# Mutating a nanobody against a lipocalin-like protein

The target is a lipocalin-like protein from *Larkinella arboricola*.

Target sequence: MRDIDFINRQYEVSYNIDSTKGMDSARIAGLLNAKTVLNFLEGGQGTVHTQWGMVSKDSSFNWKLQEDQLVINDQSYTVEKLFKGYKLKSDAEMLIFRQQP

Starting nanobody, numbered sequentially along the chain: QVQLQESGGGLVQPGGSLRLSCAASGDTYLILVIGWYRQSPGKQRELVATITRGGSTKHVYSVKGRFTISRENAKNAWYLQMNSLKPEDTGVYYCHARFIFFETSWGQGTQVTVSS

Predicted structure:
Amino acid sequence: MRDIDFINRQYEVSYNIDSTKGMDSARIAGLLNAKTVLNFLEGGQGTVHTQWGMVSKDSSFNWKLQEDQLVINDQSYTVEKLFKGYKLKSDAEMLIFRQQP
Amino acid sequence: QVQLQESGGGLVQPGGSLRLSCAASGDTYLILVIGWYRQSPGKQRELVATITRGGSTKHVYSVKGRFTISRENAKNAWYLQMNSLKPEDTGVYYCHARFIFFETSWGQGTQVTVSS
């Protein structure tokens, strides 16, 4: 897995935090229906666009590949190649990256 | 839109204990991971312990068995119980939150000084 596998690519991201029962579970579930798209750029940079209904948010992130892990904003993820994307796992979350055209 | 406030730091003798608190306000339902970090003079900020939204904890080796991270679900508060303190534990301790959407927030820090 190399930087070139990510640079200039876009992924729609799905979060898996199904075990969020308790306070605010309905609110967080609504946010997980948001459309989140990552754009990986050169120089270890990236952008995030999140759309939830009439609300949208743009932000940025840093990334690097280190010891076969993808590090995003200092959080390491193990990476498993899927048929059309990647599965990322950390201690806190599991993410699905779906390749965009 | 999440604000973090640390408290509970202070001066303590070697072998003593302190309990740090991190109170969160705002859209706290967005928090996935709370971490405690510390920064000693002349050094970079280093991770101490984390707790996930699901309750899973991790502690770095140098504090394992002495420090315990915990959460009080009803109060949006997180704690670091620090026992058997050593002079090497001296530093500014920061609460850190990781949210959904790849965002993070830092508290302002609380000073811990372990001195004989």

All structures and binding outcomes here are computed predictions, not measurements.

## Y29E and F101L

Do Y29E and F101L together favour or disfavour complex formation? Neither, the model predicts, so the starting design remains the current lead.

In CDR1, Y29 lies against target D24, R27 and L31, whereas glutamate only grazes M23 and I28. In CDR3, leucine meets target Y15 but loses F101's backbone hydrogen bond to it and its packing on L31 and T50. A new salt bridge from binder D27 to target R27 may compensate.

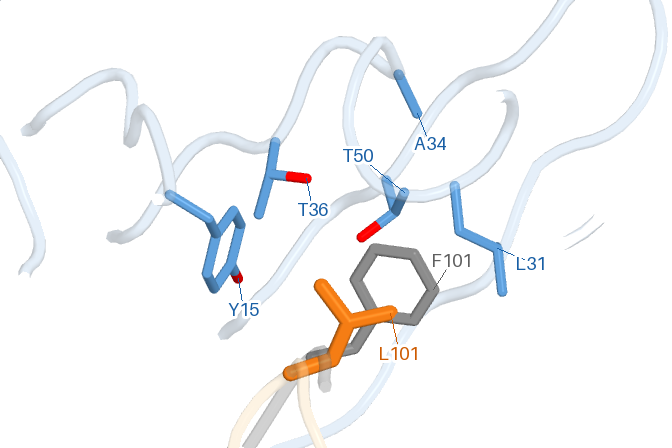
F101L near target Y15, L31 and T50, with the old side chain gray, the new one orange and target residues blue. Dashes in these pictures mark polar contacts in a single prediction; the discussion ignores those that don't recur across predictions.

## E103G

Does E103G reduce affinity? Yes, it is predicted to, and the mutant is dropped.

E103 in CDR3 forms a salt bridge with target K57. Glycine leaves no reliable pose, perhaps because it removes the charge and loosens the loop.

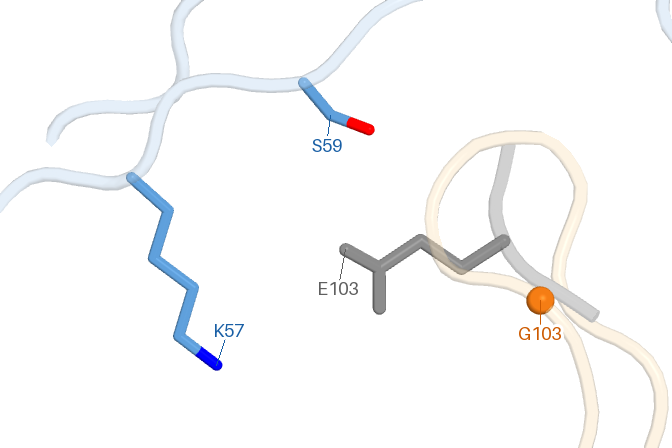
E103G beside target K57 and S59.

## L30Y and I100V

With L30Y and I100V, is binding increased, decreased or unchanged? Computed binding is about unchanged, and the current lead stands.

The pose shifts. CDR1 residue 30 trades target L31 for W52, while the smaller valine in CDR3 keeps L31 and trades I28 for Y15. These hydrophobic contacts appear roughly equivalent.

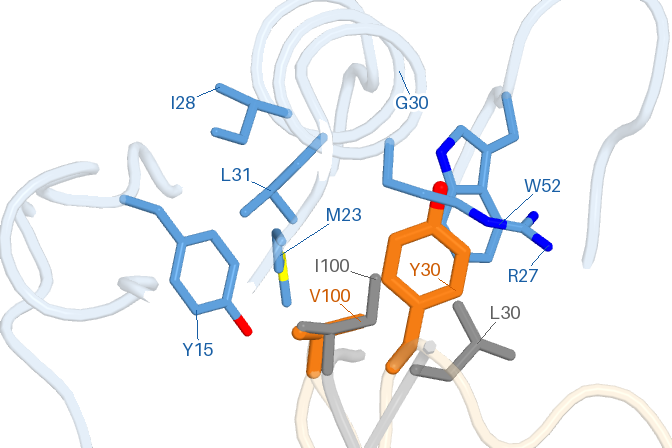
L30Y and I100V among target Y15, I28, L31 and W52.

## L32N and R98T

Is the effect of L32N with R98T positive, negative or null? Predicted affinity falls, so neither mutation is kept.

L32 in CDR1 rests on target I17, and R98 in CDR3 on Q75. The mutant cannot be placed with confidence, and either mutation could be responsible.

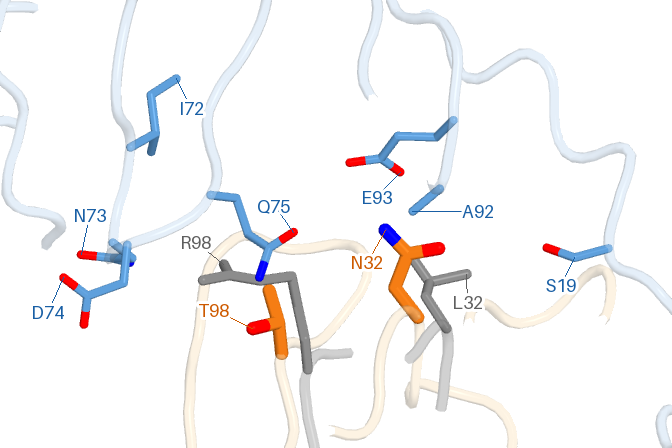
L32N and R98T near target N73, Q75 and E93.

## K58N

Should K58N go into affinity maturation? It is optional: modelled binding hardly moves, and K58 stays.

This CDR2 lysine forms a salt bridge with target D91, which neutral asparagine merely brushes. The bridge seems dispensable.

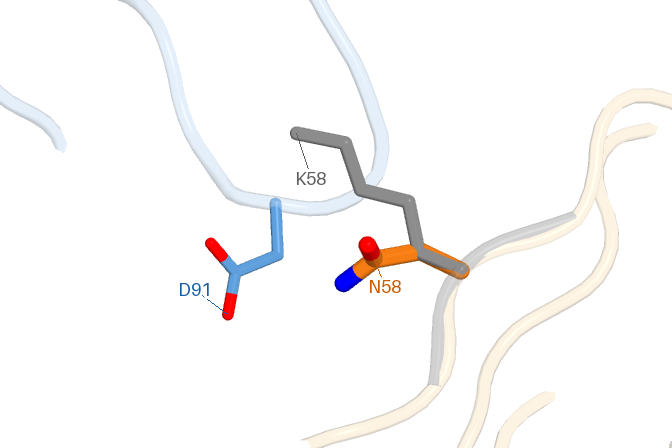
K58N beside target D91, with the old binder laid onto the new pose.

## R98Q and F101Y

Do R98Q and F101Y make a gain-of-binding mutant? No, the prediction is neutral, and the pair is set aside.

The pose shifts, and glutamine only skims target Q75, where arginine packed. Y101 keeps phenylalanine's contacts, adds packing on target Y15, A34, T36 and W52, and hydrogen-bonds to the L31 backbone. Gains and losses may cancel.

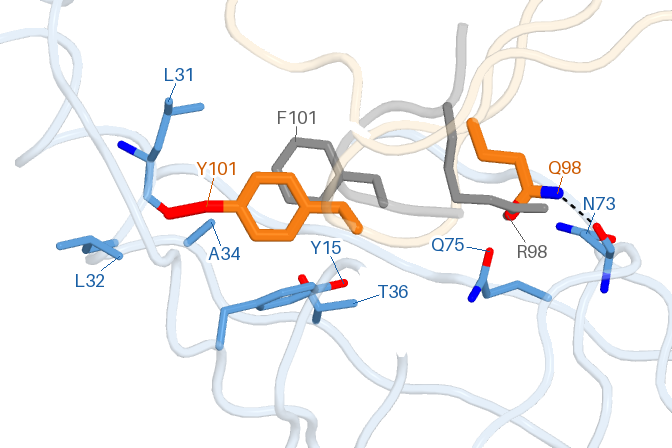
R98Q and F101Y with target Y15, L31, N73 and Q75.

## Y29L

Is complex formation helped or hindered by Y29L? It is predicted to be much the same, so the current lead is retained.

Leucine keeps tyrosine's contacts with target D24 and R27 but loses L31. An aromatic ring seems unnecessary here.

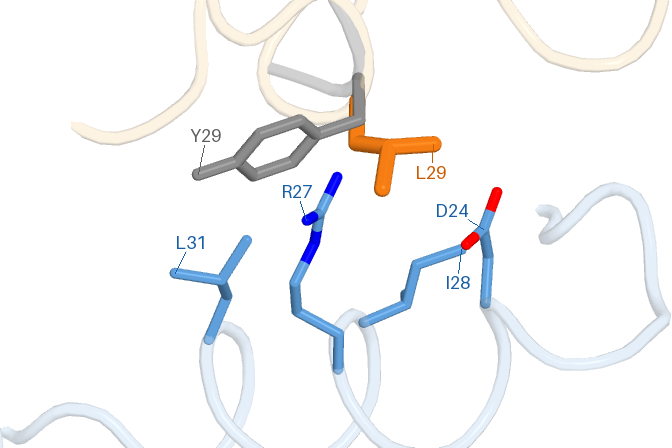
Y29L near target D24, R27 and L31.

## I100Y

Does I100Y weaken binding? No, it raises predicted affinity, and this mutant becomes the current lead.

Isoleucine touches target I28 and L31. Tyrosine keeps L31, reaches Y15 and M23, and hydrogen-bonds to the S19 backbone. Its ring probably suits this hydrophobic patch while its hydroxyl finds a polar partner. Binder Y29 and L30 also gain contact with target W52.

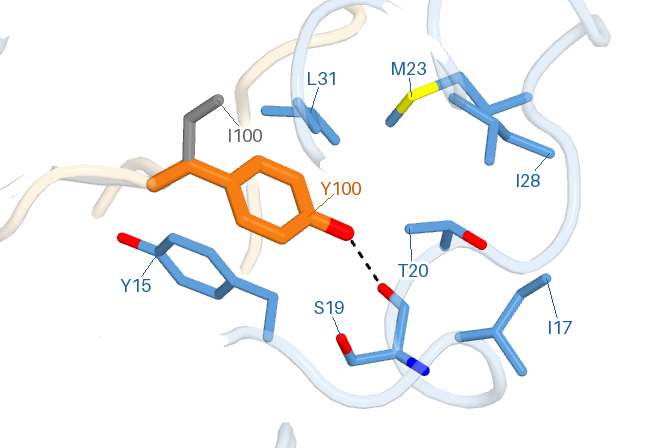
I100Y among target Y15, S19, M23 and L31.

## S56T

Does S56T increase binding, decrease it or leave it unchanged? The model shows little change, and serine stays.

S56 in CDR2 scarcely reaches target D91, and threonine makes no lasting contact, so little seems to depend on this position.

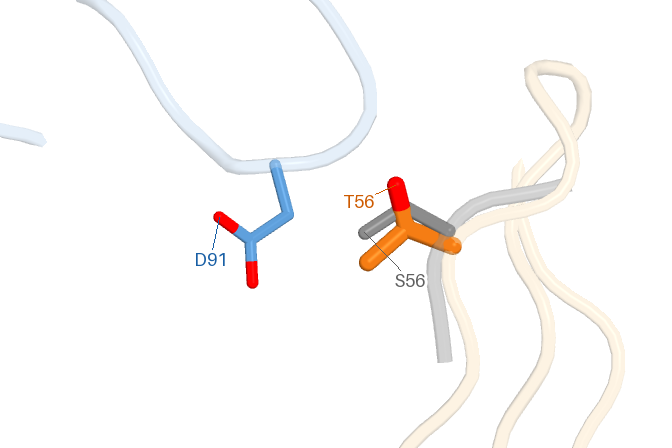
S56T near target D91.

## R98N

Is R98N positive, negative or null for affinity? Positive, by prediction, and it joins I100Y in the current lead.

Arginine by now hydrogen-bonds to target Q75 and Y77 and forms a salt bridge with E93. Asparagine retains Q75, gives up the others and bonds to the N73 backbone, while binder T104 settles against N73. A short amide may let CDR3 fit more snugly.

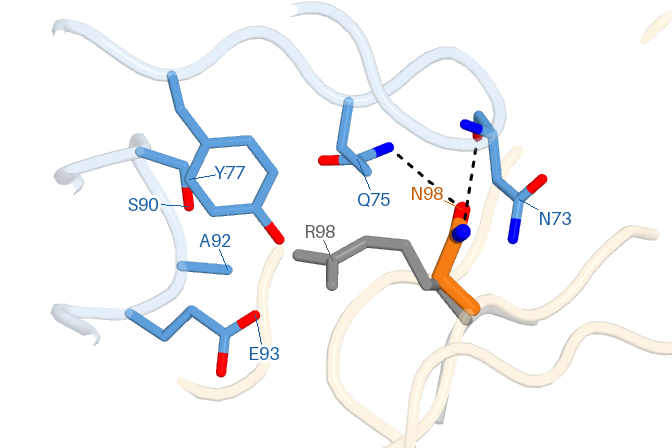
R98N with target N73, Q75, Y77 and E93.

## V33S

Does V33S belong in affinity maturation? No, it greatly undermines predicted binding and is discarded.

V33 in CDR1 now packs against target Q75, which the smaller, polar serine hardly reaches. Binder N98 also loses its bond to target N73, suggesting that valine supports that arrangement.

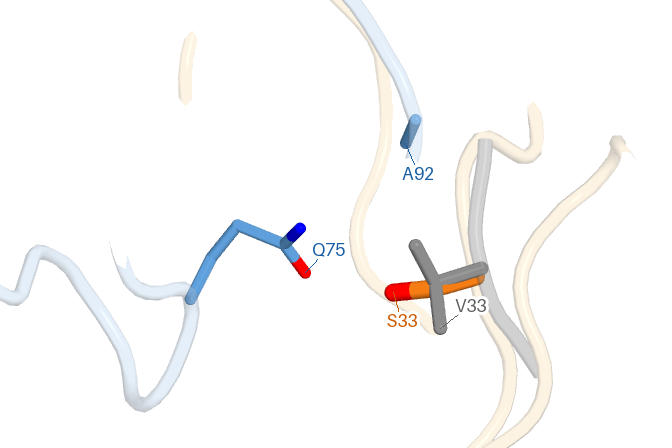
V33S beside target Q75 and A92.

## F102T

Is F102T a gain-of-binding mutation? No, the model predicts a large loss, and F102 stays.

This CDR3 ring nestles among target V13, T36, L38, I72, L95 and F97, with its backbone bonded to N73. Threonine yields no dependable pose, probably because it cannot fill this largely hydrophobic pocket.

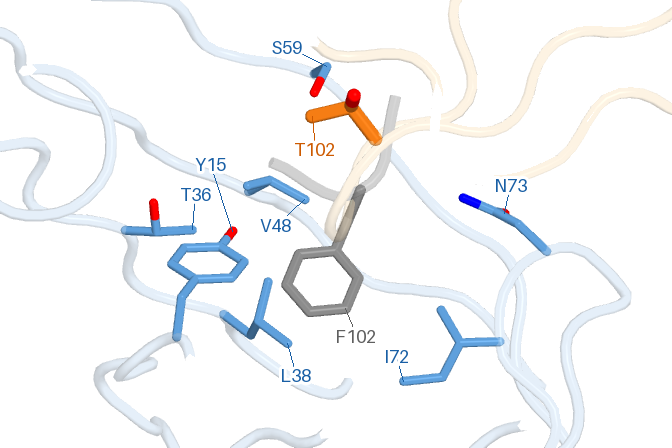
F102T near target T36, L38 and I72, with the mutant laid onto the earlier design's pose.

## V33T

Does V33T favour or disfavour the complex? It is predicted to disfavour it, though less severely than serine, and valine is kept.

Threonine only brushes target Q75 and A92, and binder N98 again loses its bond to target N73. Since threonine has nearly valine's shape, nonpolar character seems to matter as well as size.

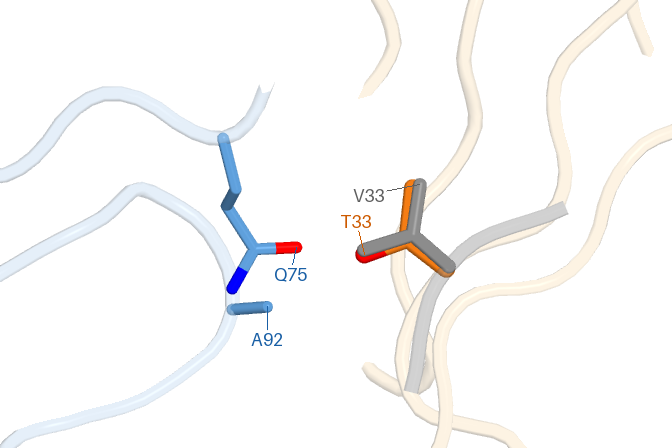
V33T beside target Q75 and A92.

## Y100R

Does Y100R lower affinity? Yes, computed affinity drops sharply, and the current lead holds.

Arginine gives up tyrosine's packing on target Y15 and L31 for a salt bridge with E93. The charge pair apparently cannot replace that hydrophobic contact.

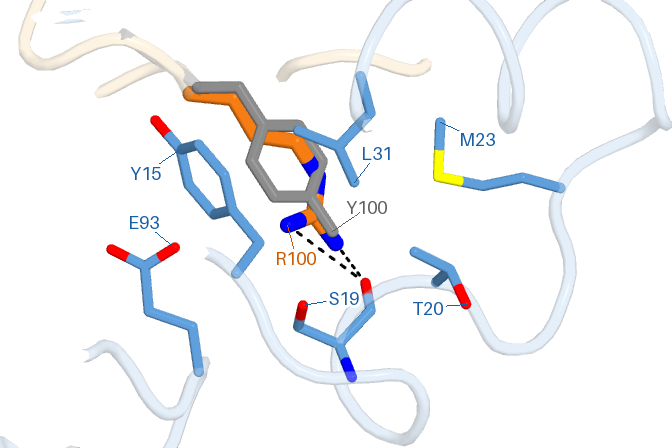
Y100R with target Y15, L31 and E93.

## Y29E and F101Y

Is binding increased, decreased or unchanged by Y29E with F101Y? Predicted binding increases, and both enter the current lead.

E29 loses target M23, keeps R27 and hydrogen-bonds to the D24 backbone. Y101 retains most of phenylalanine's packing and adds hydrogen bonds to target W52 and the G30 and L31 backbones. Binder D27 also pairs with target R27, and binder Y100 gains a bond to target S19. Both mutations appeared earlier in neutral pairs, so context seems to matter, and neither can take sole credit.

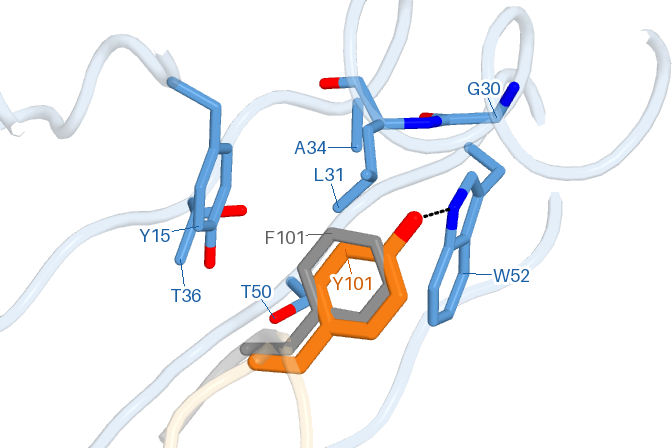
F101Y among target Y15, G30, L31 and W52.

## N98D

Is the effect of N98D positive, negative or null? Modelled affinity declines, so asparagine remains.

Aspartate loses the bond to the target's N73 backbone and the packing on Q75, and puts a negative charge near D74. Repulsion and the missing hydrogen-bond donor probably outweigh new contacts between binder H96 and target D74.

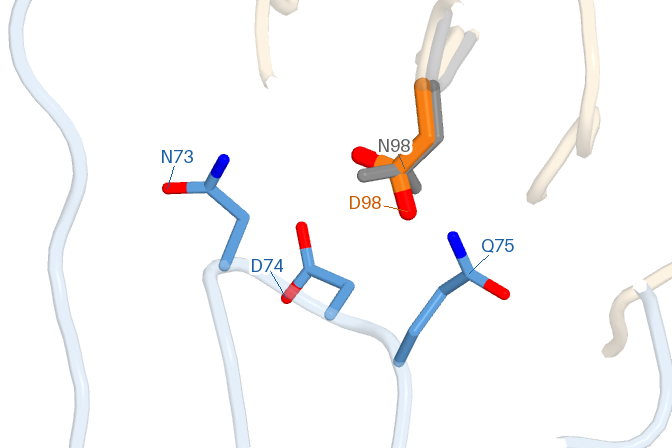
N98D near target N73, D74 and Q75.

## L32N and Y101F

Should L32N and Y101F go into affinity maturation? No, predicted binding is far weaker, and both are rejected.

Residue 32 exchanges packing on target A92 and E93 for a hydrogen bond to E93. Without its hydroxyl, residue 101 loses the bonds to target G30, L31 and W52. Binder N98 also lets go of target N73. Both mutants containing L32N fare worse, but neither isolates it.

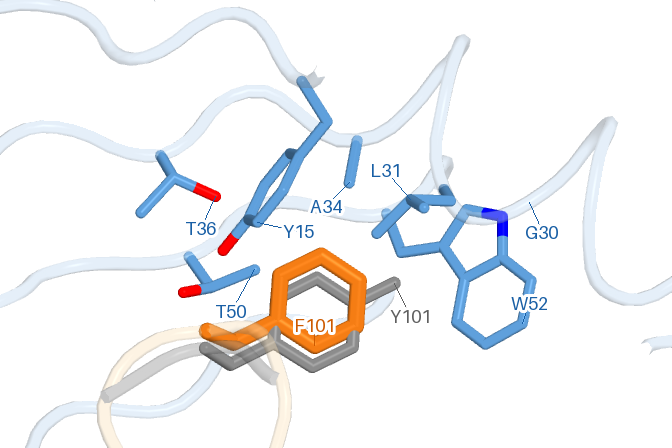
Y101F among target Y15, G30, L31 and W52.

## What this target wants

The best design carries Y29E, R98N, I100Y and F101Y. It has a confidently modelled interface and is predicted to bind far better than the start.

Final sequence: QVQLQESGGGLVQPGGSLRLSCAASGDTELILVIGWYRQSPGKQRELVATITRGGSTKHVYSVKGRFTISRENAKNAWYLQMNSLKPEDTGVYYCHANFYYFETSWGQGTQVTVSS

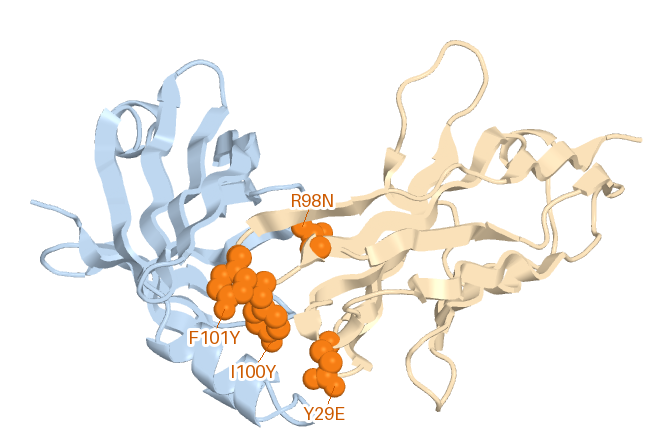
The final complex, with the target pale blue, the binder pale orange and side chains that differ from the start as orange spheres.

The predictions favour an interface carried by CDR3. They call for a large hydrophobic side chain at binder 102, in the pocket around target L38, I72 and L95, and for tyrosine at binder 100, covering target Y15 and L31 while bonding to S19. Binder 98 does best as neutral asparagine beside target N73 and Q75, and binder E103 supplies a partner for target K57.

In CDR1, they favour nonpolar valine at 33 and, less certainly, leucine at 32. Glutamate at binder 29 and tyrosine at 101 are supported as a pair, bonding to the target backbone at D24, G30 and L31. Binder positions 30, 56 and 58 tolerate the substitutions tried.

The predictions argue against small polar residues at binder 33 or 102, arginine at 100, glycine at 103, and a negative charge at 98 beside target D74.